# Fitting a nanobody to a DUF1330 protein

How can a protein loop grip a surface that mixes exposed strand backbone, greasy side chains and acidic groups? Each calls for different chemistry, and one binder must satisfy them all. The target here is a DUF1330 domain-containing protein from Vibrio aestuarianus, and the binder is a nanobody.

Target sequence: MYEFLVGLEVSNDEVYSDYRSAMKPILKSFGGSFGFDFVVSEVLLSEVDDPINRVFTIRFPSQTAAEAFFSDSEYLKIKAQYFDASVSHTTIISSYEKAT

Starting nanobody: EVQLVESGGGLVQPGGSLRLSCAASGRPLSTYPMAWFRQAPGQEREFVAGISKVRGKLLYADSVRGRFTNSRDNSKNTLYLQMNSLRAEDTAVYYCAASTNTLVTGEWLPFWFDYWGQGTLVTVSS

A model of the two together, with the target as the first chain:
């Protein structure tokens, strides 16, 4: 499996919640899922200056499946409608192959 | 918004050199993670070289390490890829790309990049 550790600056919690509801069925259709999902109360140390108030892991069967999901036309409509309106910055903290 | 234009591609013999340029307009390149990708016919885009937003760290694919040098000239708002000791397997369309994401690790995948140039063809004839 291939996994990303992602930090977000969420600017609108309600719209972001709508994003998660809309994208989950599409994510599942590409074999993807979330692993951990945290609201950040306080950043104590960061290598980057960009704010982070949400941290999660998202995983896929392969890097190819991840690419297919993030390029999917229906996902991109959902991203444009909800994610872009509710997330001011995205930080890709790490990515790695995960044992199945 | 940023616009990227690659140039410097061409035909070169094995063992030769080329320098690719990526001219940016709209915003300073220093504000983005930047990367070179390449695509050979029938292949997926592959990462070649990157320059991180985090302290300007330089990253290279293993296949080009020691042969290619990525650099940035902020006064000209231009990214360069110096390609030395070229091989037939380096034949590809080379793309310059910029990301609006912060990329902390060196895992540089095409879908994290928002701005792309048109590409410039490099042909290494055997």
């Amino acid at each position: 499996m291939y996994e990303f550790l992602v930090g977000l600056e969420v600017s609108n919690d309600e719209v972001y919640s709508d994003y998660r509801s809309a994208m989950k069925p599409i994510l599942k259709s590409f074999g993807g899922s979330f692993g951990f999902d945290f609201v950040v109360s306080e950043v104590l140390l960061s290598e980057v200056d960009d704010p982070i108030n949400r941290v999660f892991t998202i995983r896929f069967p392969s890097q190819t499946a991840a690419e297919a999901f993030f390029s999917d036309s229906e996902y991109l409509k959902i991203k444009a409608q909800y994610f872009d309106a509710s997330v001011s910055h995205t930080t890709i903290i790490s990515s790695y192959e995960k044992a199945t | 918004e940023v616009q990227l234009v690659e140039s410097g591609g061409g035909l070169v013999q094995p063992g030769g050199s080329l320098r690719l340029s990526c001219a940016a307009s709209g915003r300073p390149l220093s504000t983005y993670p930047m990367a070179w990708f390449r695509q050979a016919p029938g292949q997926e885009r592959e990462f070649v070289a990157g320059i991180s937003k985090v302290r300007g760290k330089l990253l290279y694919a293993d296949s080009v390490r020691g042969r290619f040098t990525n650099s940035r000239d902020n006064s000209k708002n231009t990214l360069y890829l110096q390609m030395n000791s070229l091989r037939a397997e380096d034949t590809a369309v080379y793309y310059c790309a910029a990301s609006t994401n912060t990329l902390v690790t060196g895992e540089w995948l095409p879908f994290w990049f928002d701005y792309w140039g048109q590409g410039t063809l490099v042909t290494v004839s055997s």

All structures and binding outcomes here are computer predictions, not measurements. Numbering is sequential along each chain rather than by an antibody scheme. Positions 100 to 112 belong to the binder's CDR3 loop, and other residues are the target's unless stated otherwise.

## Step 1

What follows from V104L with W112F? V104 pairs its backbone with I92 and touches I93, while W112 rests against F4, F70 and I92.

The result is a large predicted loss. No reliable binding arrangement emerges, so contacts cannot explain it. Shrinking the tryptophan may leave its hydrophobic patch underfilled.

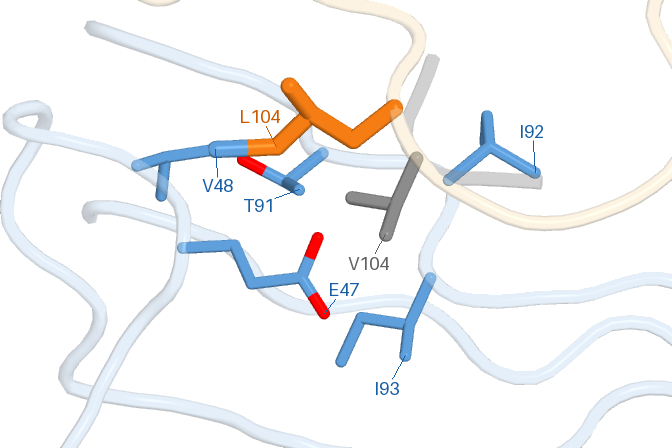
V104L near V48, T91, I92 and I93, with the old side chain gray, the new one orange and target residues blue. Only one of the repeated predictions is pictured each time, with dashes for its possible hydrogen bonds; a bond that most other predictions lack is treated as absent in the text.

## Step 2

How do T102V and T105V fare? T102 hydrogen-bonds to D50 and H89, touches V48 and T91, and pairs its backbone with T90 and I92. T105 only grazes I92 through S95.

They bring a predicted loss. V105 adds a backbone bond to I93 and contact with S94. V102 keeps the backbone pairing but lacks the hydroxyl that bonded to D50 and H89, the likelier cost.

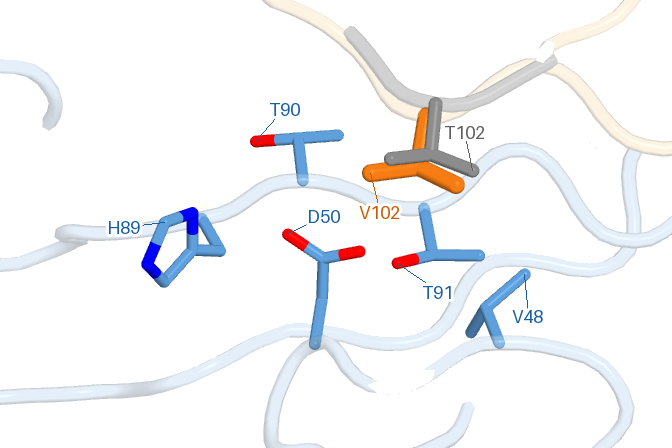
T102V among V48, D50, H89, T90 and T91.

## Step 3

What about E107T with L109F? E107 hydrogen-bonds to Y2, and L109 lies against Y2, F4 and Q63.

A large predicted gain makes this the best design so far, and both mutations carry forward. T107 keeps the Y2 bond and adds one from its backbone to S95. F109 meets the same neighbors as leucine, but its ring plausibly fits the two aromatics better. Their separate contributions are unknown.

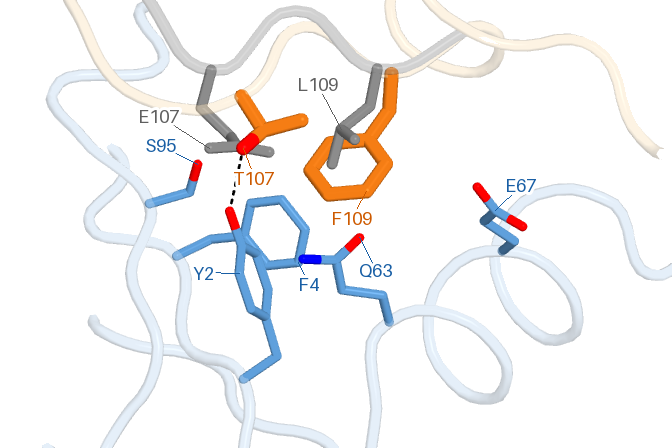
L109F and E107T beside Y2, F4, Q63, E67 and S95.

## Step 4

What happens with F109K and W112L? F109 contacts Y2, F4 and Q63, and W112 covers F4, F70 and I92.

The pair gives a predicted loss against the best design so far. The binder shifts: K109 hydrogen-bonds to S95, L112 touches only I92, and V104 loses its backbone pairing. A new salt bridge from binder R55 to D49 apparently cannot replace two rings on the aromatic patch.

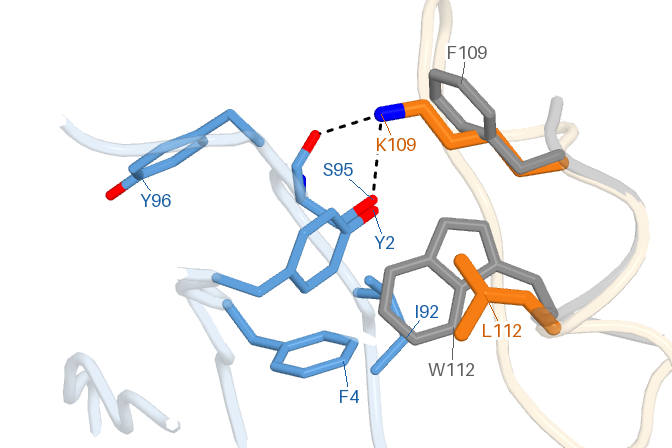
F109K and W112L near Y2, F4, I92 and S95, with the old binder laid onto the new pose.

## Step 5

What do two added hydroxyls, V104T and F111Y, do? V104 sits against I93 and pairs with I92. F111 touches F4 and the helix residues A66, E67 and F70.

The predicted loss is large. T104 hydrogen-bonds to the backbone of I92 and I93, Y111 lets go of A66, and T105 loses its backbone bond to I93. Burying polar groups beside greasy neighbors may cost more than the new bonds return.

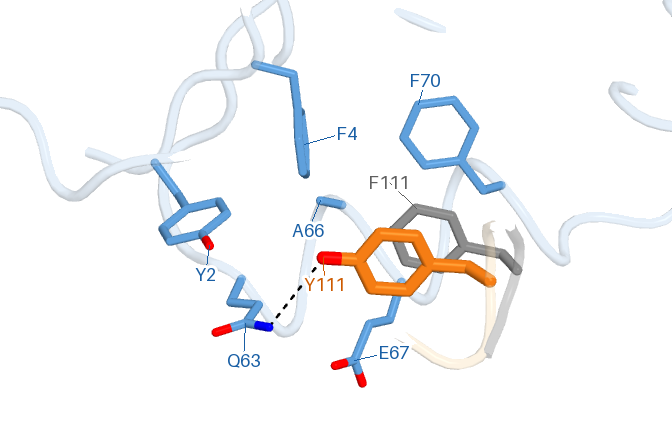
F111Y near F4, A66, E67 and F70.

## Step 6

Suppose the mutations are T107W and W112S? T107 bonds to Y2 and S95, while W112 spans F4, F70 and I92.

This is a large predicted loss, with no trustworthy pose to inspect. Serine is probably too small and polar for that patch, though the added bulk at 107 could also interfere.

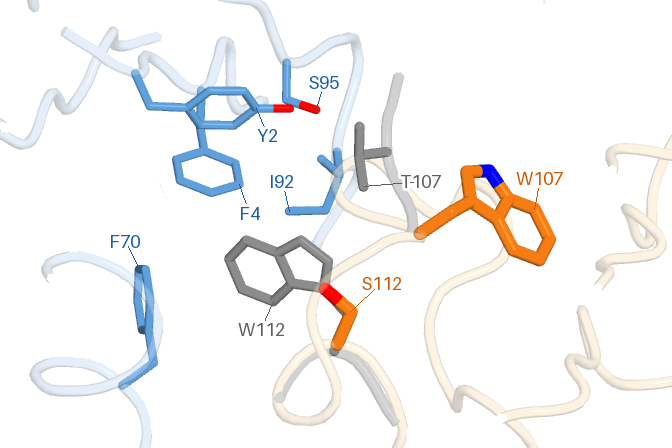
T107W and W112S near Y2, F4, F70, I92 and S95, with the variant laid onto the earlier design's pose.

## Step 7

How does F111Y do alongside V54D in the binder's CDR2? Binder V54 brushes E47 and V48, and F111 meets F4, A66, E67 and F70.

A predicted loss follows. Binder D54 puts negative charge near D49 and D50, which likely repel it. Y111 also loses F4 and A66, so either mutation could be responsible.

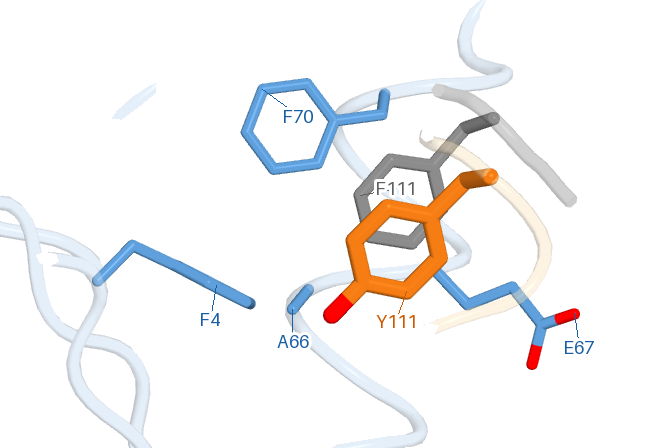
F111Y beside F4, A66, E67 and F70.

## Step 8

What is the effect of F109M with F111N? Both phenylalanines touch F4, with F109 also reaching Y2 and Q63, and F111 reaching A66, E67 and F70.

The change is a predicted loss. M109 now lies against F4, E67 and F70, while N111 touches F70 and hydrogen-bonds to S71 and the E67 backbone. These bonds seem a poor exchange for broad aromatic contact.

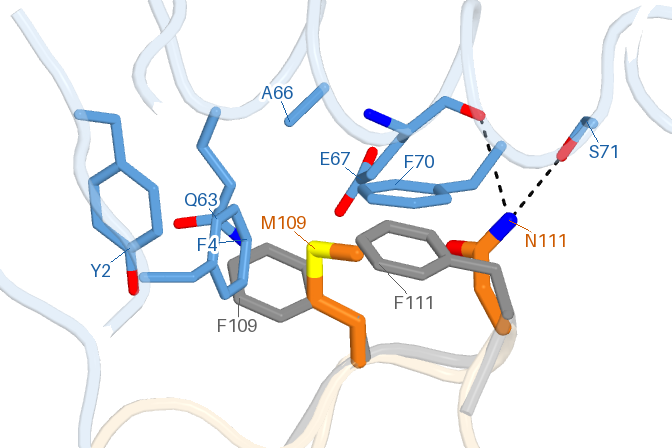
F109M and F111N near Y2, F4, Q63, E67, F70 and S71.

## Step 9

Where do T102K and W112Y lead? T102 bonds to D50 and H89, and W112 leans on F4, F70 and I92.

They lead to a large predicted loss. K102 forms a salt bridge with D50, but binder K53 loses its own, so the bridge merely changes hands. The H89 bond disappears and Y112 misses F70, both plausible costs.

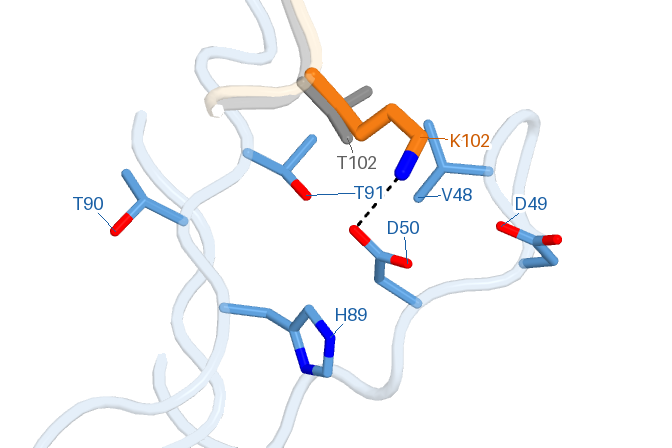
T102K near V48, D49, D50, H89 and T91.

## Step 10

What comes of G106D with F111L? G106 hardly meets S95, whereas F111 contacts F4, A66, E67 and F70.

The outcome is a predicted loss. D106 finds no stable partner, L111 retains only E67, and W112 loses F70. T105 gains strand contacts, but the thinner cover over F4 and F70 probably matters more.

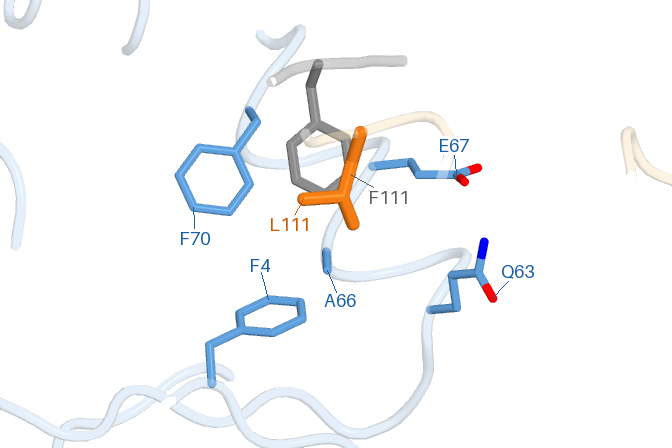
F111L near F4, A66, E67 and F70.

## Step 11

How does the interface respond to F111V and W112F? The original residues share F4 and F70, with F111 also on A66 and E67, and W112 on I92.

It suffers a large predicted loss. V111 no longer reaches F4 or A66, and F112 falls short of F70. Both remain hydrophobic, which suggests that size and shape matter too.

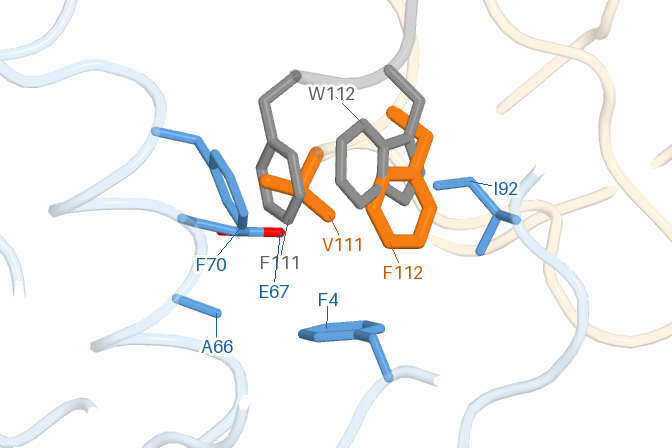
F111V and W112F beside F4, A66, E67, F70 and I92.

## Step 12

What if V104L is paired with G106D? V104 touches I93 and pairs with I92, while G106 skims S95.

This yields a predicted gain, and both mutations join the best design so far. L104 keeps the backbone pairing and extends to V48 and T91, while T105 settles against I92. T107 loses its bonds to Y2 and S95, and D106 has no lasting contact. Leucine's reach is the likelier benefit, which also points to W112F as the trouble in step 1.

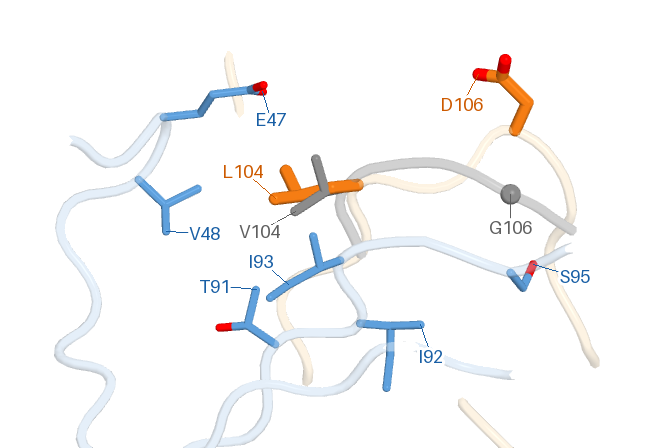
V104L and G106D near V48, T91, I92, I93 and S95.

## Step 13

What do T100I and L103I change? T100 is marginally in touch with H89, and L103 rests on I92.

Predicted binding is essentially unchanged, and neither mutation is kept. I100 remains peripheral and I103 loosens from I92. Added contacts from T105 to S95 and F109 to E67 may offset that.

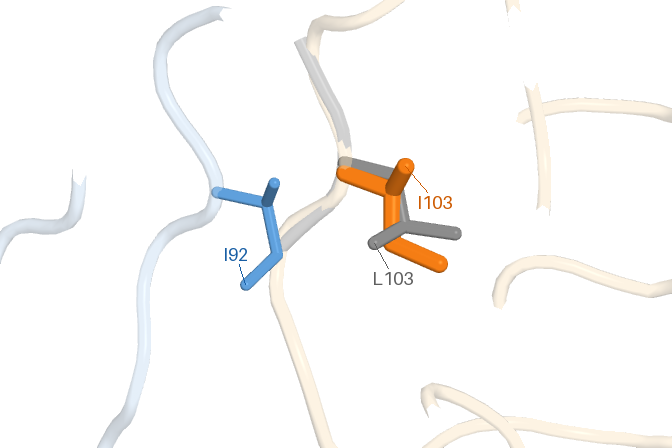
L103I beside I92.

## Step 14

How do the beta-branched substitutions L103V and L104I perform? L103 touches I92, and L104 reaches V48, T91 and I93.

They produce a large predicted loss. V103 still meets I92, and I104 keeps its backbone pairing and I93 contact but gives up V48 and T91. Leucine branches farther from the backbone, which seems to suit position 104, although V103 may share the blame.

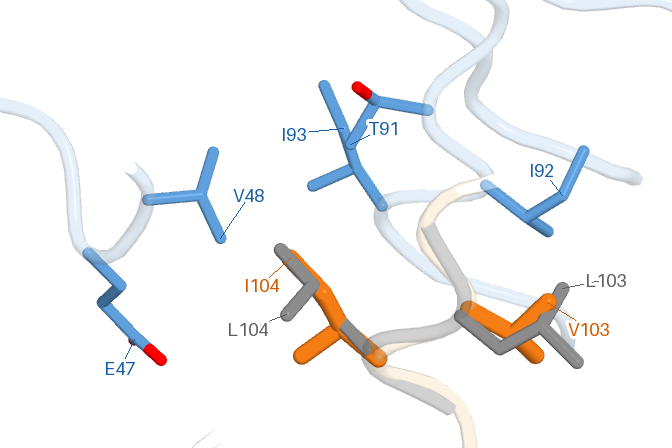
L104I and L103V near V48, T91, I92 and I93.

## Step 15

What results from N101D with F111Y? N101 lies against T90, and F111 against F4, A66, E67 and F70.

The combination is a predicted loss. D101 keeps T90 but gains no partner for its charge. Y111 loses F4 and A66, and W112 loses F70. Tyrosine at 111 has now accompanied losses with three different partners, suggesting that its hydroxyl fits poorly.

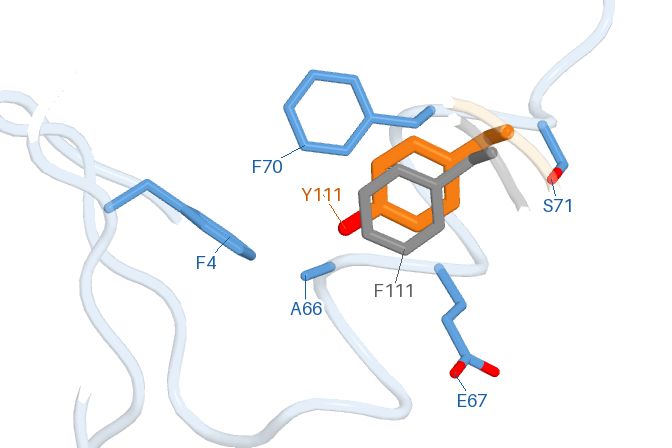
F111Y near F4, A66, E67, F70 and S71.

## Step 16

What about N101I together with P33D in the binder's CDR1? N101 touches T90, and binder P33 has no persistent target contact.

Here there is a predicted gain, and the pair is carried into the best design so far. I101 reaches I92 as well as T90, plausibly extending the hydrophobic cover of the strand, although F111 loses A66. Binder D33 stays out of contact, so any contribution from it is unexplained.

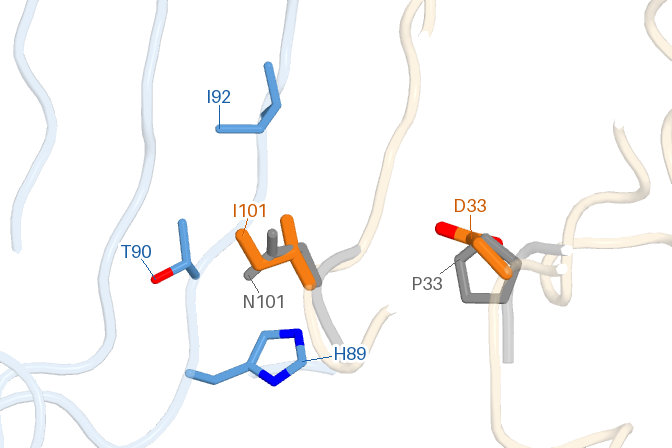
N101I near H89, T90 and I92, from the variant that also carries P33D.

## Step 17

How does L103V fare with F109I? L103 sits on I92, and F109 now spans Y2, F4, Q63 and E67.

A large predicted loss results. V103 holds on to I92, but I109 retains only E67, and W112 slips off F70. Losing the ring likely uncovers Y2 and F4, though L103V has now appeared in two large losses.

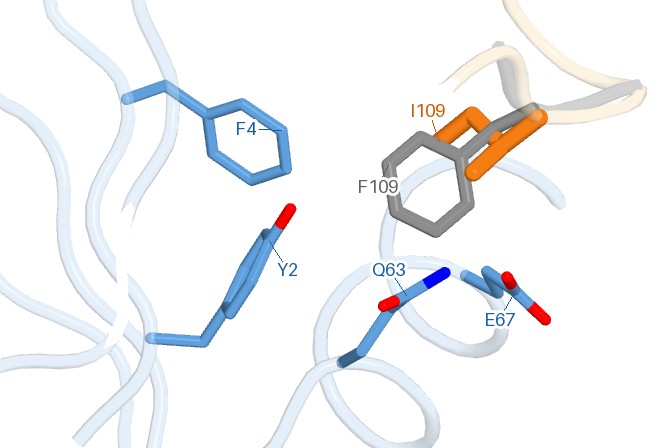
F109I near Y2, F4, Q63 and E67.

## Step 18

What do F109L and F111Q bring? F109 touches Y2, F4, Q63 and E67, and F111 touches F4, E67 and F70.

They amount to a predicted loss. L109 keeps Q63 and E67, while Q111 bonds to the E67 backbone and contacts F70 and S71. Neither reaches F4, a gap that T107's renewed bond to Y2 apparently cannot make up for.

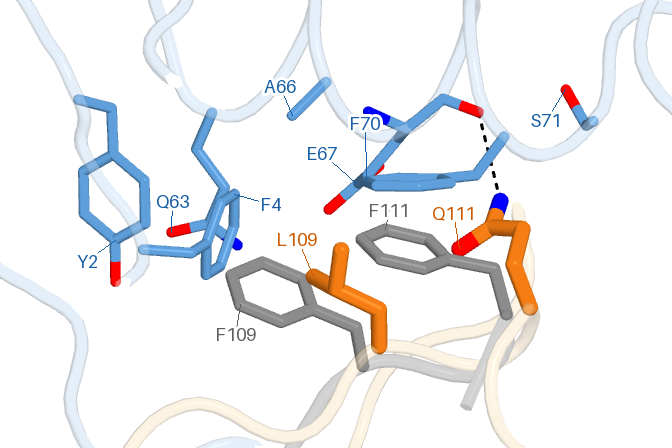
F109L and F111Q near Y2, F4, Q63, E67, F70 and S71.

## Step 19

What happens with T105V and F111W? T105 lies along I92, S94 and S95, and F111 meets F4, E67 and F70.

The pair registers a predicted loss. V105 keeps the same neighbors. W111 gains A66 but loses F4, and W112 loses F70, so the larger ring may disturb the aromatic cluster.

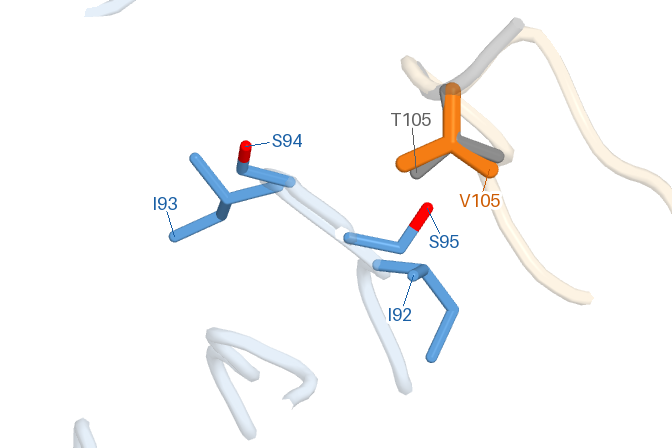
T105V along I92, I93, S94 and S95.

## What this target wants

The best design overall comes from step 16 and shows a large predicted gain over the start, with a confidently modelled interface. It carries P33D, N101I, V104L, G106D, E107T and L109F.

Final nanobody: EVQLVESGGGLVQPGGSLRLSCAASGRPLSTYDMAWFRQAPGQEREFVAGISKVRGKLLYADSVRGRFTNSRDNSKNTLYLQMNSLRAEDTAVYYCAASTITLLTDTWFPFWFDYWGQGTLVTVSS

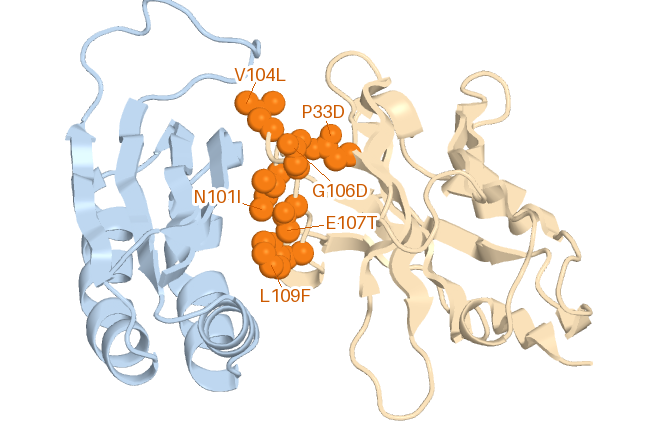
The final complex, with the target pale blue, the binder pale orange and side chains that differ from the start as orange spheres.

The predictions favor a CDR3 that does two jobs. First, it pairs with the target strand, through backbone bonds from 102 to T90 and I92 and from 104 to I92. Threonine suits 102, where its hydroxyl can bond to D50 and H89. Isoleucine at 101 and leucines at 103 and 104 provide hydrophobic cover, with L104 reaching V48, T91 and I93, and T105 continues along the strand.

Second, it sets three rings around the target's F4: phenylalanine at 109 toward Y2, phenylalanine at 111 toward F70, and tryptophan at 112 across F70 and I92. Every variant replacing one of these rings brings a predicted loss.

The predictions disfavor smaller or polar residues in that cluster, tyrosine or tryptophan at 111, valine at 103, beta-branching at 104 and negative charge near D49 and D50. New hydrogen bonds or salt bridges do not appear to compensate for lost aromatic packing. Because mutations always come in pairs, each single-position preference remains an inference.